# Mutating a helical minibinder against a Dermabacter head-to-tail adaptor

The starting design was an 83-residue minibinder that rested its third and fourth helices, and the loop before them, against strands and loops of a Dermabacter head-to-tail adaptor. All structures and binding outcomes here came from computer prediction, not from experiments.

Target sequence (possibly one domain of the protein): MLFEVDDPDEVAAQLIRDYCGWHVAPVLEESIILDGNGEGRILLPSRRVLNVFEVQVHGEALAASEFEWSQDGVLKRVGGVWPDSYRSIRVTLEHGFDYAGVLADVARAIVARMNADPTGVIASQRAGTQSVSFRSGAFGGGGGGGLLSTERELLAPYKLTWGP

Starting binder: QSLAELAARFMEGRDEEFQALLRSLVERLAENGTFNPDDLSREQRIILQELNQFVYREAKAQGLSASATRRLLIEYYKILRDQ

Predicted complex (target, then binder):
Amino acid sequence: MLFEVDDPDEVAAQLIRDYCGWHVAPVLEESIILDGNGEGRILLPSRRVLNVFEVQVHGEALAASEFEWSQDGVLKRVGGVWPDSYRSIRVTLEHGFDYAGVLADVARAIVARMNADPTGVIASQRAGTQSVSFRSGAFGGGGGGGLLSTERELLAPYKLTWGP
Amino acid sequence: QSLAELAARFMEGRDEEFQALLRSLVERLAENGTFNPDDLSREQRIILQELNQFVYREAKAQGLSASATRRLLIEYYKILRDQ
């Protein structure tokens, strides 16, 4: 058996996060390390920034007047550029969406499908035997690996839309 | 130390213009904690960032968890609103 069977709720969360490209929910505080790019803007891995508590460049905190940020996850250097150095920027932020509404509905729909047809999603990973039904277009239809196209449409507002 | 003492320290030496801008800003935040920072003026963003940095540094010095820090921040907005 290649993998242990995961909790359906954890699988649903992972599918959503893989599609969206970031944590998504719930709201949390974290510190992240980013590469500088020698330009005036860098992108945070977030679609909903609530606060930026601290920005460090080479381990030294910037004053409040030296940076700006947008709700959509753009971090701007005021009066200069970010250093062109790997792992030179540490950002401590509060970000994410409440786990409610559309996100909860999509997660519940994923869990319901896994409970109704566990062999179509999970069983092929558990038993080491591949199931053809797991690869049918009905469940995994499209490139989202277990998300329906209507679910991807619902998740679009939560998905990172800009590089990397 | 009490939240009122922290608020007094943050406000110490700030002129009336700063205090008025801060009060208008935190009133919105204390109601629901939701705002779009893109709707704020540059000066309001700087004041908000100074406030958040101050609270974060105090929380870190006390060893508070992330959830406790968030609760502290919201309570601090309420105290500042009432000044």
């Amino acid at each position: 058996m290649l993998f242990e069977v995961d909790d359906p709720d954890e699988v649903a969360a992972q599918l959503i996060r893989d599609y969206c490209g970031w944590h998504v929910a719930p709201v949390l505080e974290e510190s992240i390390i980013l590469d500088g790019n020698g330009e005036g803007r860098i992108l945070l891995p977030s679609r909903r920034v609530l606060n930026v508590f601290e920005v460090q460049v080479h381990g030294e905190a910037l004053a409040a007047s030296e940076f700006e940020w947008s709700q959509d996850g753009v971090l701007k250097r005021v009066g200069g550029v970010w250093p062109d150095s790997y792992r030179s920027i540490r950002v401590t932020l509060e970000h994410g969406f409440d786990y409610a509404g559309v996100l909860a509905d999509v997660a519940r729909a994923i869990v319901a499908r896994m409970n109704a047809d566990p062999t179509g999603v999970i069983a092929s990973q558990r038993a080491g035997t591949q199931s053809v039904s797991f690869r049918s277009g009905a469940f995994g239809g499209g490139g989202g690996g277990g998300l329906l196209s209507t679910e991807r449409e619902l998740l679009a507002p939560y998905k990172l839309t800009w590089g990397p | 130390q009490s939240l009122a003492e922290l608020a007094a320290r943050f406000m110490e030496g700030r002129d009336e213009e700063f205090q008025a801008l801060l009060r208008s800003l935190v009133e919105r935040l204390a109601e629901n904690g939701t705002f779009n920072p893109d709707d704020l003026s540059r000066e309001q963003r700087i004041i908000l960032q100074e406030l958040n940095q101050f609270v974060y540094r105090e929380a870190k010095a006390q060893g508070l968890s992330a959830s406790a820090t968030r609760r502290l921040l919201i309570e601090y907005y309420k105290i500042l609103r009432d000044q």

Helix 3 made most of the contacts, running from the target's Glu68 and Trp69 past Ala64 to Phe53. The binder's loop lay against target Trp69, Ser70 and Gln71, while helix 4 reached Glu29, Phe53 and Glu94.

Each variant was built on and compared with the template, meaning the best design up to that point. Mutations were kept only when a variant replaced the template.

## Variant 1

The mutation was isoleucine 46 to phenylalanine, in helix 3, where Ile46 rested against target Ser65. The variant came out behind in the prediction, with no reliable binding pose. A rigid ring may have been too bulky beside that target loop.

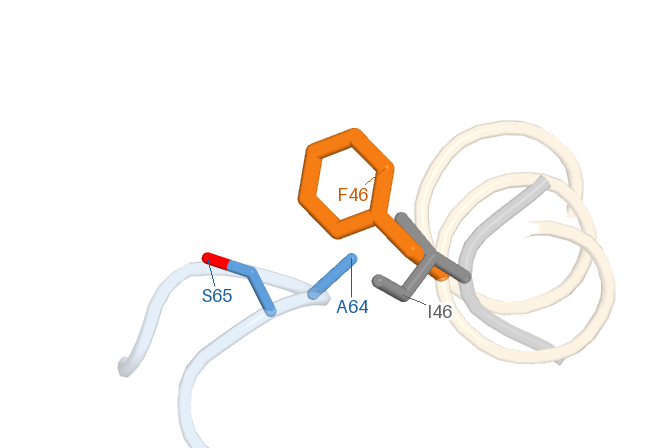
Isoleucine 46 to phenylalanine near target Ala64 and Ser65, overlaid on the template's pose, with the old side chain gray, the new one orange and target residues blue. Each close-up shows one of several predicted models, with close polar atoms joined by dashes; a bond that most other predictions lack is treated as absent in the text.

## Variant 2

In helix 4, Leu73 packed against target Phe53, and the mutation was leucine 73 to isoleucine. The prediction put this variant behind, and its placement was uncertain. The two residues are equally large, so shape probably mattered: isoleucine branches closer to the backbone and may have met the ring less well.

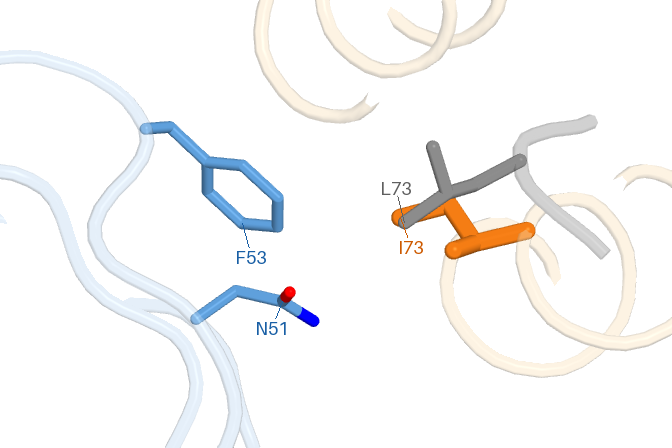
Leucine 73 to isoleucine beside target Asn51 and Phe53.

## Variant 3

Helix 3 took arginine 42 to leucine, glutamate 50 to phenylalanine and tyrosine 56 to phenylalanine. Arg42 had formed a salt bridge with target Glu68, Glu50 had grazed Ala64, and Tyr56 had covered Phe53, Glu54 and Thr92.

Together they came out behind in the prediction, without a dependable pose. Leucine cannot make that salt bridge, but any of the three could have contributed.

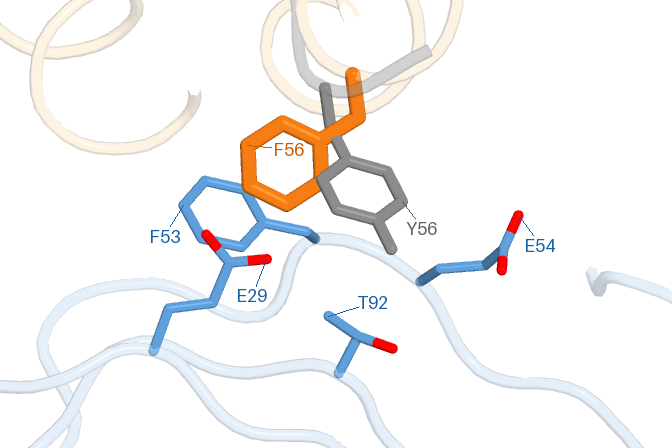
Tyrosine 56 to phenylalanine, overlaid on the template's pose, with target Glu29, Phe53, Glu54 and Thr92.

## Variant 4

Arginine 70 to tyrosine replaced a helix 4 residue that lay against target Glu94 and formed a salt bridge with it. This variant finished behind in the prediction and could not be docked with confidence. The likely cost was the positive charge, which tyrosine cannot offer a carboxylate.

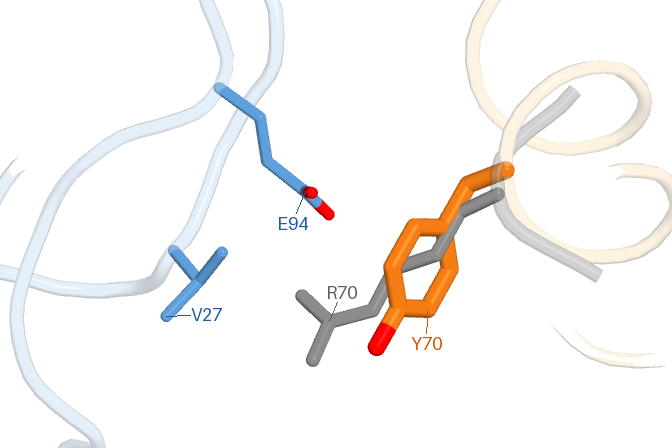
Arginine 70 to tyrosine, overlaid on the template's pose, with target Val27 and Glu94.

## Variant 5

Arg57, in helix 3, only brushed the target's Glu54 and Ala61. With arginine 57 to glutamate, the design came out behind in the prediction and lacked a trustworthy pose. Charges act beyond direct contact, so the new glutamate may have repelled target Glu54.

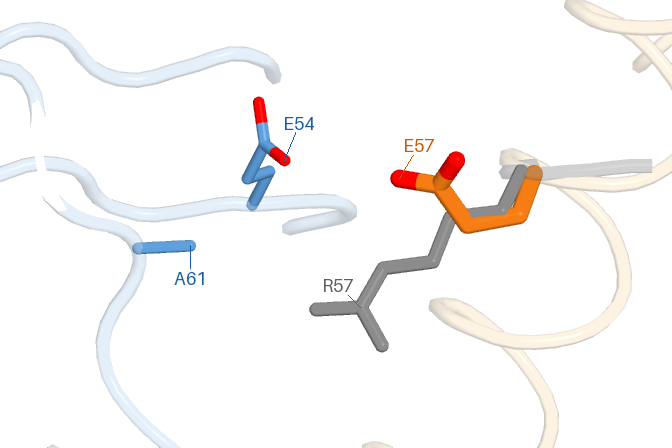
Arginine 57 to glutamate near target Glu54 and Ala61.

## Variant 6

This variant combined arginine 45 to lysine, glutamine 49 to methionine and asparagine 52 to valine, all in helix 3. Arg45 had skimmed target Glu68. Gln49 had hydrogen-bonded to Trp69 and the backbone of Ala64 and Phe67, while Asn52 had bonded to Asn51 and touched Phe53.

It fell behind in the prediction, with no settled binding mode. Methionine cannot reproduce glutamine's hydrogen bonds, which made position 49 a suspect, though it was not tested alone.

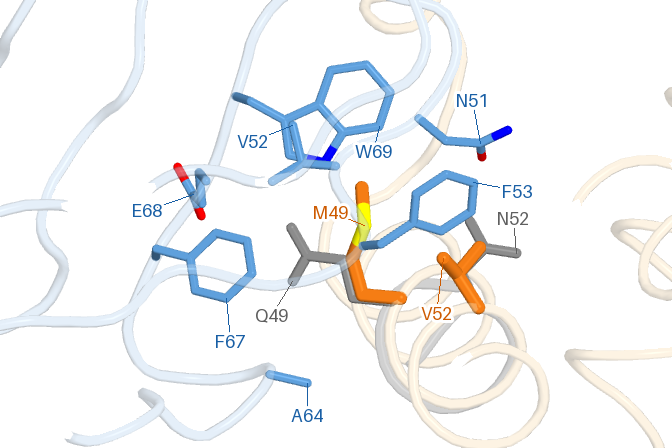
Glutamine 49 to methionine and asparagine 52 to valine, overlaid on the template's pose, with target Asn51, Phe53, Ala64, Phe67 and Trp69.

## Variant 7

Tyrosine 56 to tryptophan changed the helix 3 ring that lay over the target's Phe53, Glu54 and Thr92. The variant came out ahead in the prediction and became the template.

Trp56 kept that packing and added a hydrogen bond to target Glu29. The indole probably suited the site by pairing a broad face with an NH donor. Elsewhere, binder Pro37 met target Ser70 and binder Arg45 formed a salt bridge with Glu68, while binder Asn36 lost its hydrogen bond to Gln71.

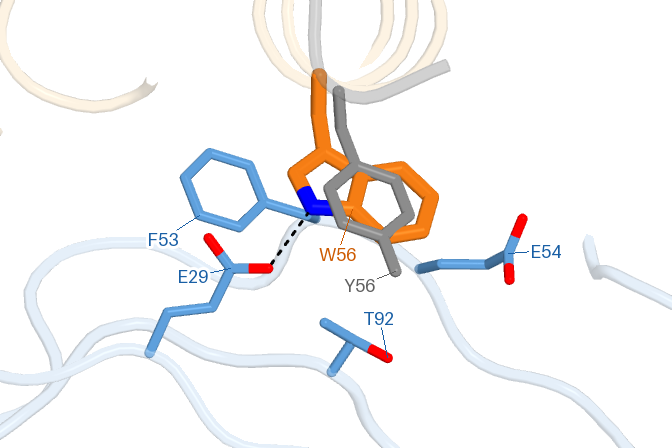
Tyrosine 56 to tryptophan among target Glu29, Phe53, Glu54 and Thr92.

## Variant 8

The mutations were phenylalanine 35 to aspartate, isoleucine 46 to phenylalanine, arginine 57 to glutamine and threonine 69 to valine. In the template, the binder's loop residue Phe35 touched target Trp69, Ile46 met Ser65, Arg57 now formed a salt bridge with Glu54, and Thr69 in helix 4 grazed Glu29.

The prediction left this variant far behind, with no credible pose. It repeated the mutation from variant 1, removed a charge pair and made a hydrophobic loop position acidic, so several causes were plausible.

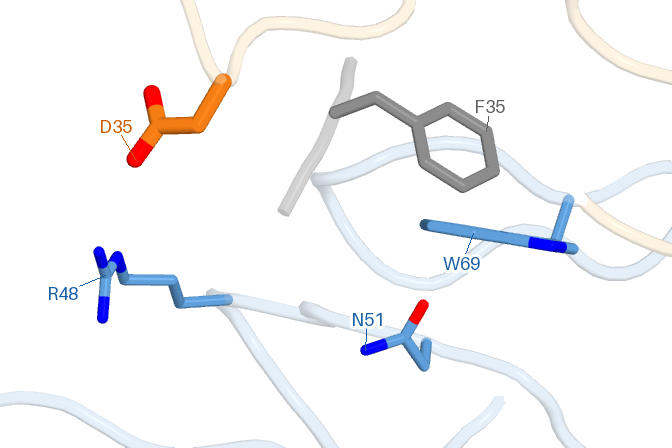
Phenylalanine 35 to aspartate, overlaid on the template's pose, with target Arg48, Asn51 and Trp69.

## Variant 9

The loop received threonine 34 to valine and asparagine 36 to glutamine, and helix 4 received alanine 66 to glycine and leucine 73 to phenylalanine. The old residues had touched target Leu50, Gln71 (faintly), Glu29 and Phe53, respectively.

The combination came out far behind in the prediction, its placement unresolved. Glycine may have loosened the helix, or the new ring may have crowded target Phe53.

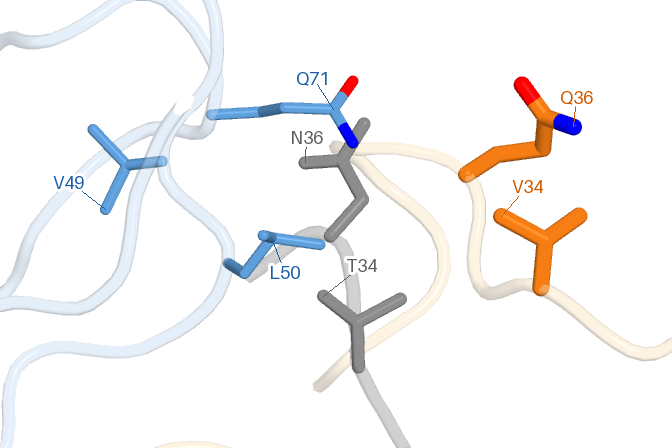
Threonine 34 to valine and asparagine 36 to glutamine, overlaid on the template's pose, with target Val49, Leu50 and Gln71.

## Variant 10

Here the mutations were phenylalanine 35 to glutamate, asparagine 52 to glutamate, arginine 57 to phenylalanine and threonine 69 to serine. Binder Phe35 had contacted target Trp69, Asn52 had met Asn51 and Phe53, Arg57 had paired with Glu54, and Thr69 had brushed Glu29.

In the prediction the variant landed far behind, and no firm pose emerged. Adding acids while removing an arginine probably suited this glutamate-rich surface poorly.

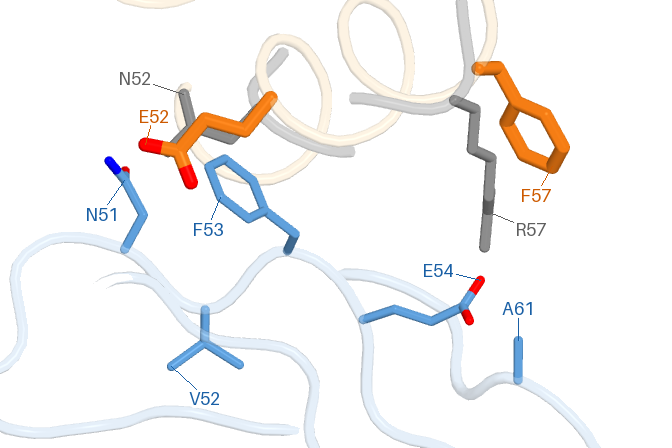
Arginine 57 to phenylalanine and asparagine 52 to glutamate, overlaid on the template's pose, with target Asn51, Phe53, Glu54 and Ala61.

## Variant 11

Glutamine 49 to methionine came with asparagine 52 to leucine and arginine 70 to alanine. Gln49 had packed against target Ala64, Phe67 and Trp69, hydrogen-bonding to the last. Asn52 had bonded to Asn51 and touched Phe53, and Arg70 had paired with Glu94.

This set came out far behind in the prediction, with an unreliable pose. It removed polar contacts across the interface, and the loss of Arg70 had already been unfavorable alone.

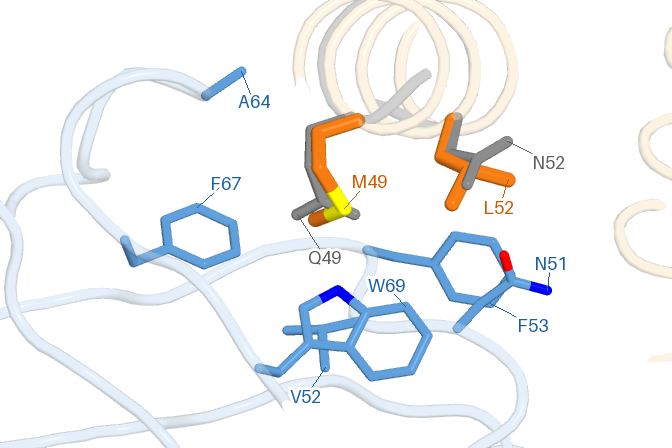
Glutamine 49 to methionine and asparagine 52 to leucine, overlaid on the template's pose, with target Asn51, Phe53, Ala64, Phe67 and Trp69.

## Variant 12

The variant carried alanine 7 to leucine in helix 1, arginine 45 to lysine and leucine 48 to phenylalanine in helix 3, and tyrosine 76 to phenylalanine in helix 4. Only Arg45 had a steady target contact, its salt bridge to Glu68.

It came out ahead in the prediction and took over as the template. Phe48 now packed against target Trp69, Lys45 only skimmed Glu68, and Leu7 and Phe76 made no lasting target contact. Binder Asp38 and Arg42 gained hydrogen bonds to the backbone of target Gln71 and Ser65, respectively, while Pro37 left Ser70. The new aromatic contact was a plausible reason, but no mutation was isolated.

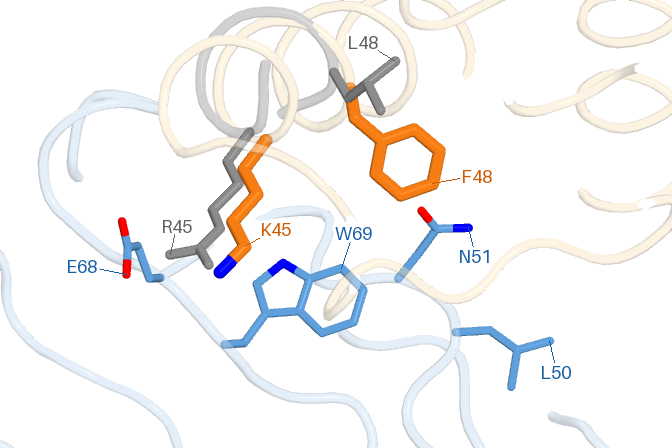
Arginine 45 to lysine and leucine 48 to phenylalanine near target Leu50, Asn51, Glu68 and Trp69.

## Variant 13

Serine 67 to glutamate altered a helix 4 residue with no steady target contact. The prediction placed it far behind, without a convincing pose. The contacts did not explain this, although extra negative charge near an acidic target was one possibility.

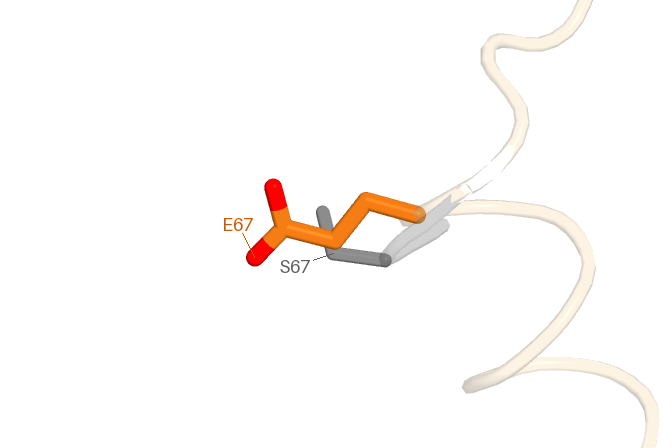
Serine 67 to glutamate, overlaid on the template's pose, with no target residue close enough to draw.

## Variant 14

Helix 1 took leucine 3 to isoleucine and leucine 6 to phenylalanine, and helix 2 took glutamate 31 to arginine. None of the old residues consistently touched the target. The variant came out far behind in the prediction, and its docking was uncertain. No lost contact accounted for that, so the binder's own packing may have been disturbed.

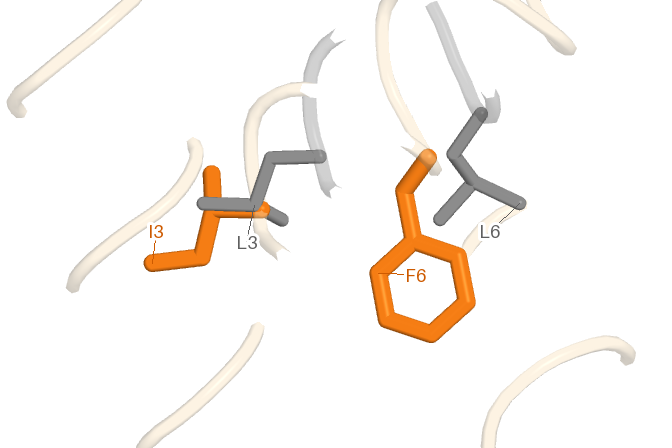
Leucine 3 to isoleucine and leucine 6 to phenylalanine, with no target residue close enough to draw.

## Variant 15

The mutations were proline 37 to phenylalanine, phenylalanine 48 to tryptophan, alanine 66 to phenylalanine and arginine 70 to asparagine. Binder Pro37 and Phe48 had both packed against target Trp69, Ala66 had grazed Glu29, and Arg70 had touched Val27 while pairing with Glu94.

Their combination ended far behind in the prediction, with no dependable pose. The salt bridge was again removed, and the larger rings may also have crowded the interface.

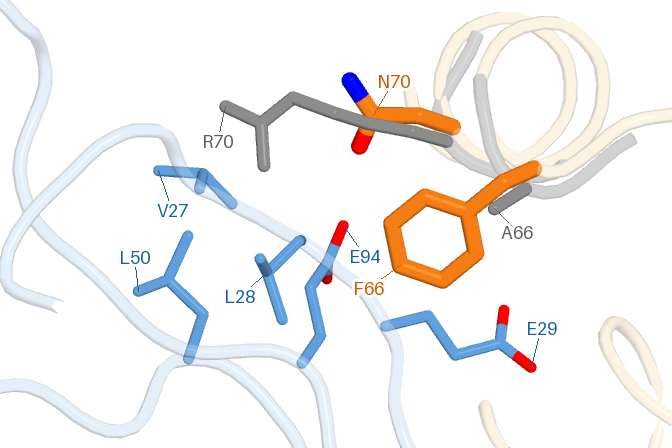
Alanine 66 to phenylalanine and arginine 70 to asparagine, overlaid on the template's pose, with target Val27, Glu29, Leu50 and Glu94.

## Variant 16

This variant combined phenylalanine 35 to leucine, asparagine 52 to isoleucine and isoleucine 79 to valine. Asn52 had hydrogen-bonded to target Asn51 and touched Phe53. Neither Phe35 nor helix 4's Ile79 had a steady target contact in this template.

The design came out far ahead in the prediction and became the template. Ile52 packed against target Asn51 and Phe53, while Leu35 and Val79 stayed off the interface. Binder Asn36, Pro37 and Lys45 gained packing against target Gln71, Ser70 and Glu68, respectively, and Asp38 lost its bond to the Gln71 backbone.

A snug nonpolar fit at position 52 may have outweighed the lost hydrogen bond, though the credit belonged to all three mutations together. Valine and leucine there had appeared only alongside methionine 49, so their own effects remained unknown.

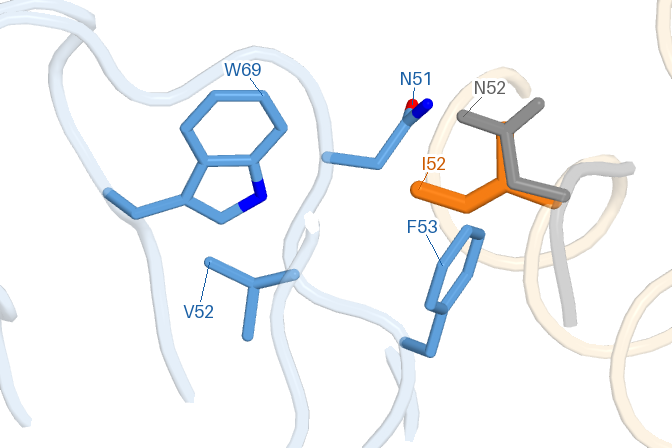
Asparagine 52 to isoleucine beside target Asn51, Val52, Phe53 and Trp69.

## Variant 17

Helix 3 received isoleucine 47 to valine, isoleucine 52 to glutamine and tryptophan 56 to tyrosine. Ile47 had no steady target contact, Ile52 had packed against target Asn51 and Phe53, and Trp56 had bonded to Glu29 while covering Phe53, Glu54 and Thr92.

The variant came out far behind in the prediction. Val47 stayed off the interface, and Gln52 kept the packing and added a hydrogen bond to target Asn51. Tyr56 lost the Glu29 bond and the Glu54 contact. Binder Gln49 traded the backbone of target Val52 for that of Ala64 and Phe67, binder Gln53 lost its bond to the Phe53 backbone, and binder Thr34 gained one to the Leu50 backbone.

The new hydrogen bonds evidently did not compensate. Given variant 7, losing the tryptophan was probably part of the cost.

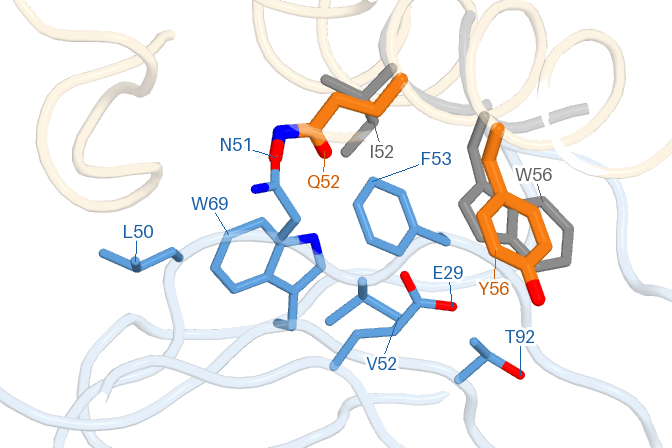
Tryptophan 56 to tyrosine and isoleucine 52 to glutamine, with target Glu29, Asn51, Phe53 and Thr92.

## The final design and what the target wants

Variant 16 was the best overall, far ahead of the start in the prediction and with a confidently modelled interface. It carried Leu7, Leu35, Lys45, Phe48, Ile52, Trp56, Phe76 and Val79.

Final binder: QSLAELLARFMEGRDEEFQALLRSLVERLAENGTLNPDDLSREQKIIFQELIQFVWREAKAQGLSASATRRLLIEFYKVLRDQ

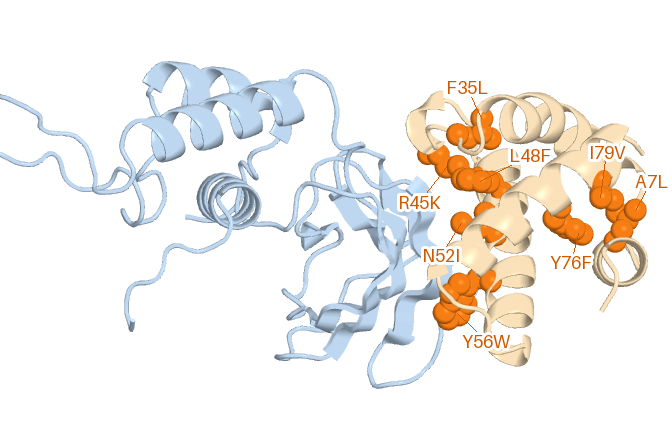
The final complex, with the target pale blue, the binder pale orange and side chains that differ from the start as orange spheres.

The predictions favored nonpolar cover for the target's exposed aromatic residues. Binder Ile52, Trp56 and Leu73 gathered around target Phe53, and binder Pro37 and Phe48 lay against Trp69. Tryptophan at 56, which also bonded to target Glu29, was the only gain isolated by a single mutation. Between these patches, binder Gln49 and Gln53 supplied hydrogen bonds to the target's backbone, and Gln49 also bonded to Trp69.

Around them, the predictions favored positive side chains facing the target's glutamates: Arg42 and Lys45 at Glu68, Arg57 at Glu54, and Arg70 at Glu94. They argued against removing the charge at 70, adding glutamate at 57 or 67, putting phenylalanine at 46, or swapping leucine for isoleucine at 73. On weaker evidence from combined mutations, they also discouraged methionine at 49, acids at 35 and polar replacements for Ile52.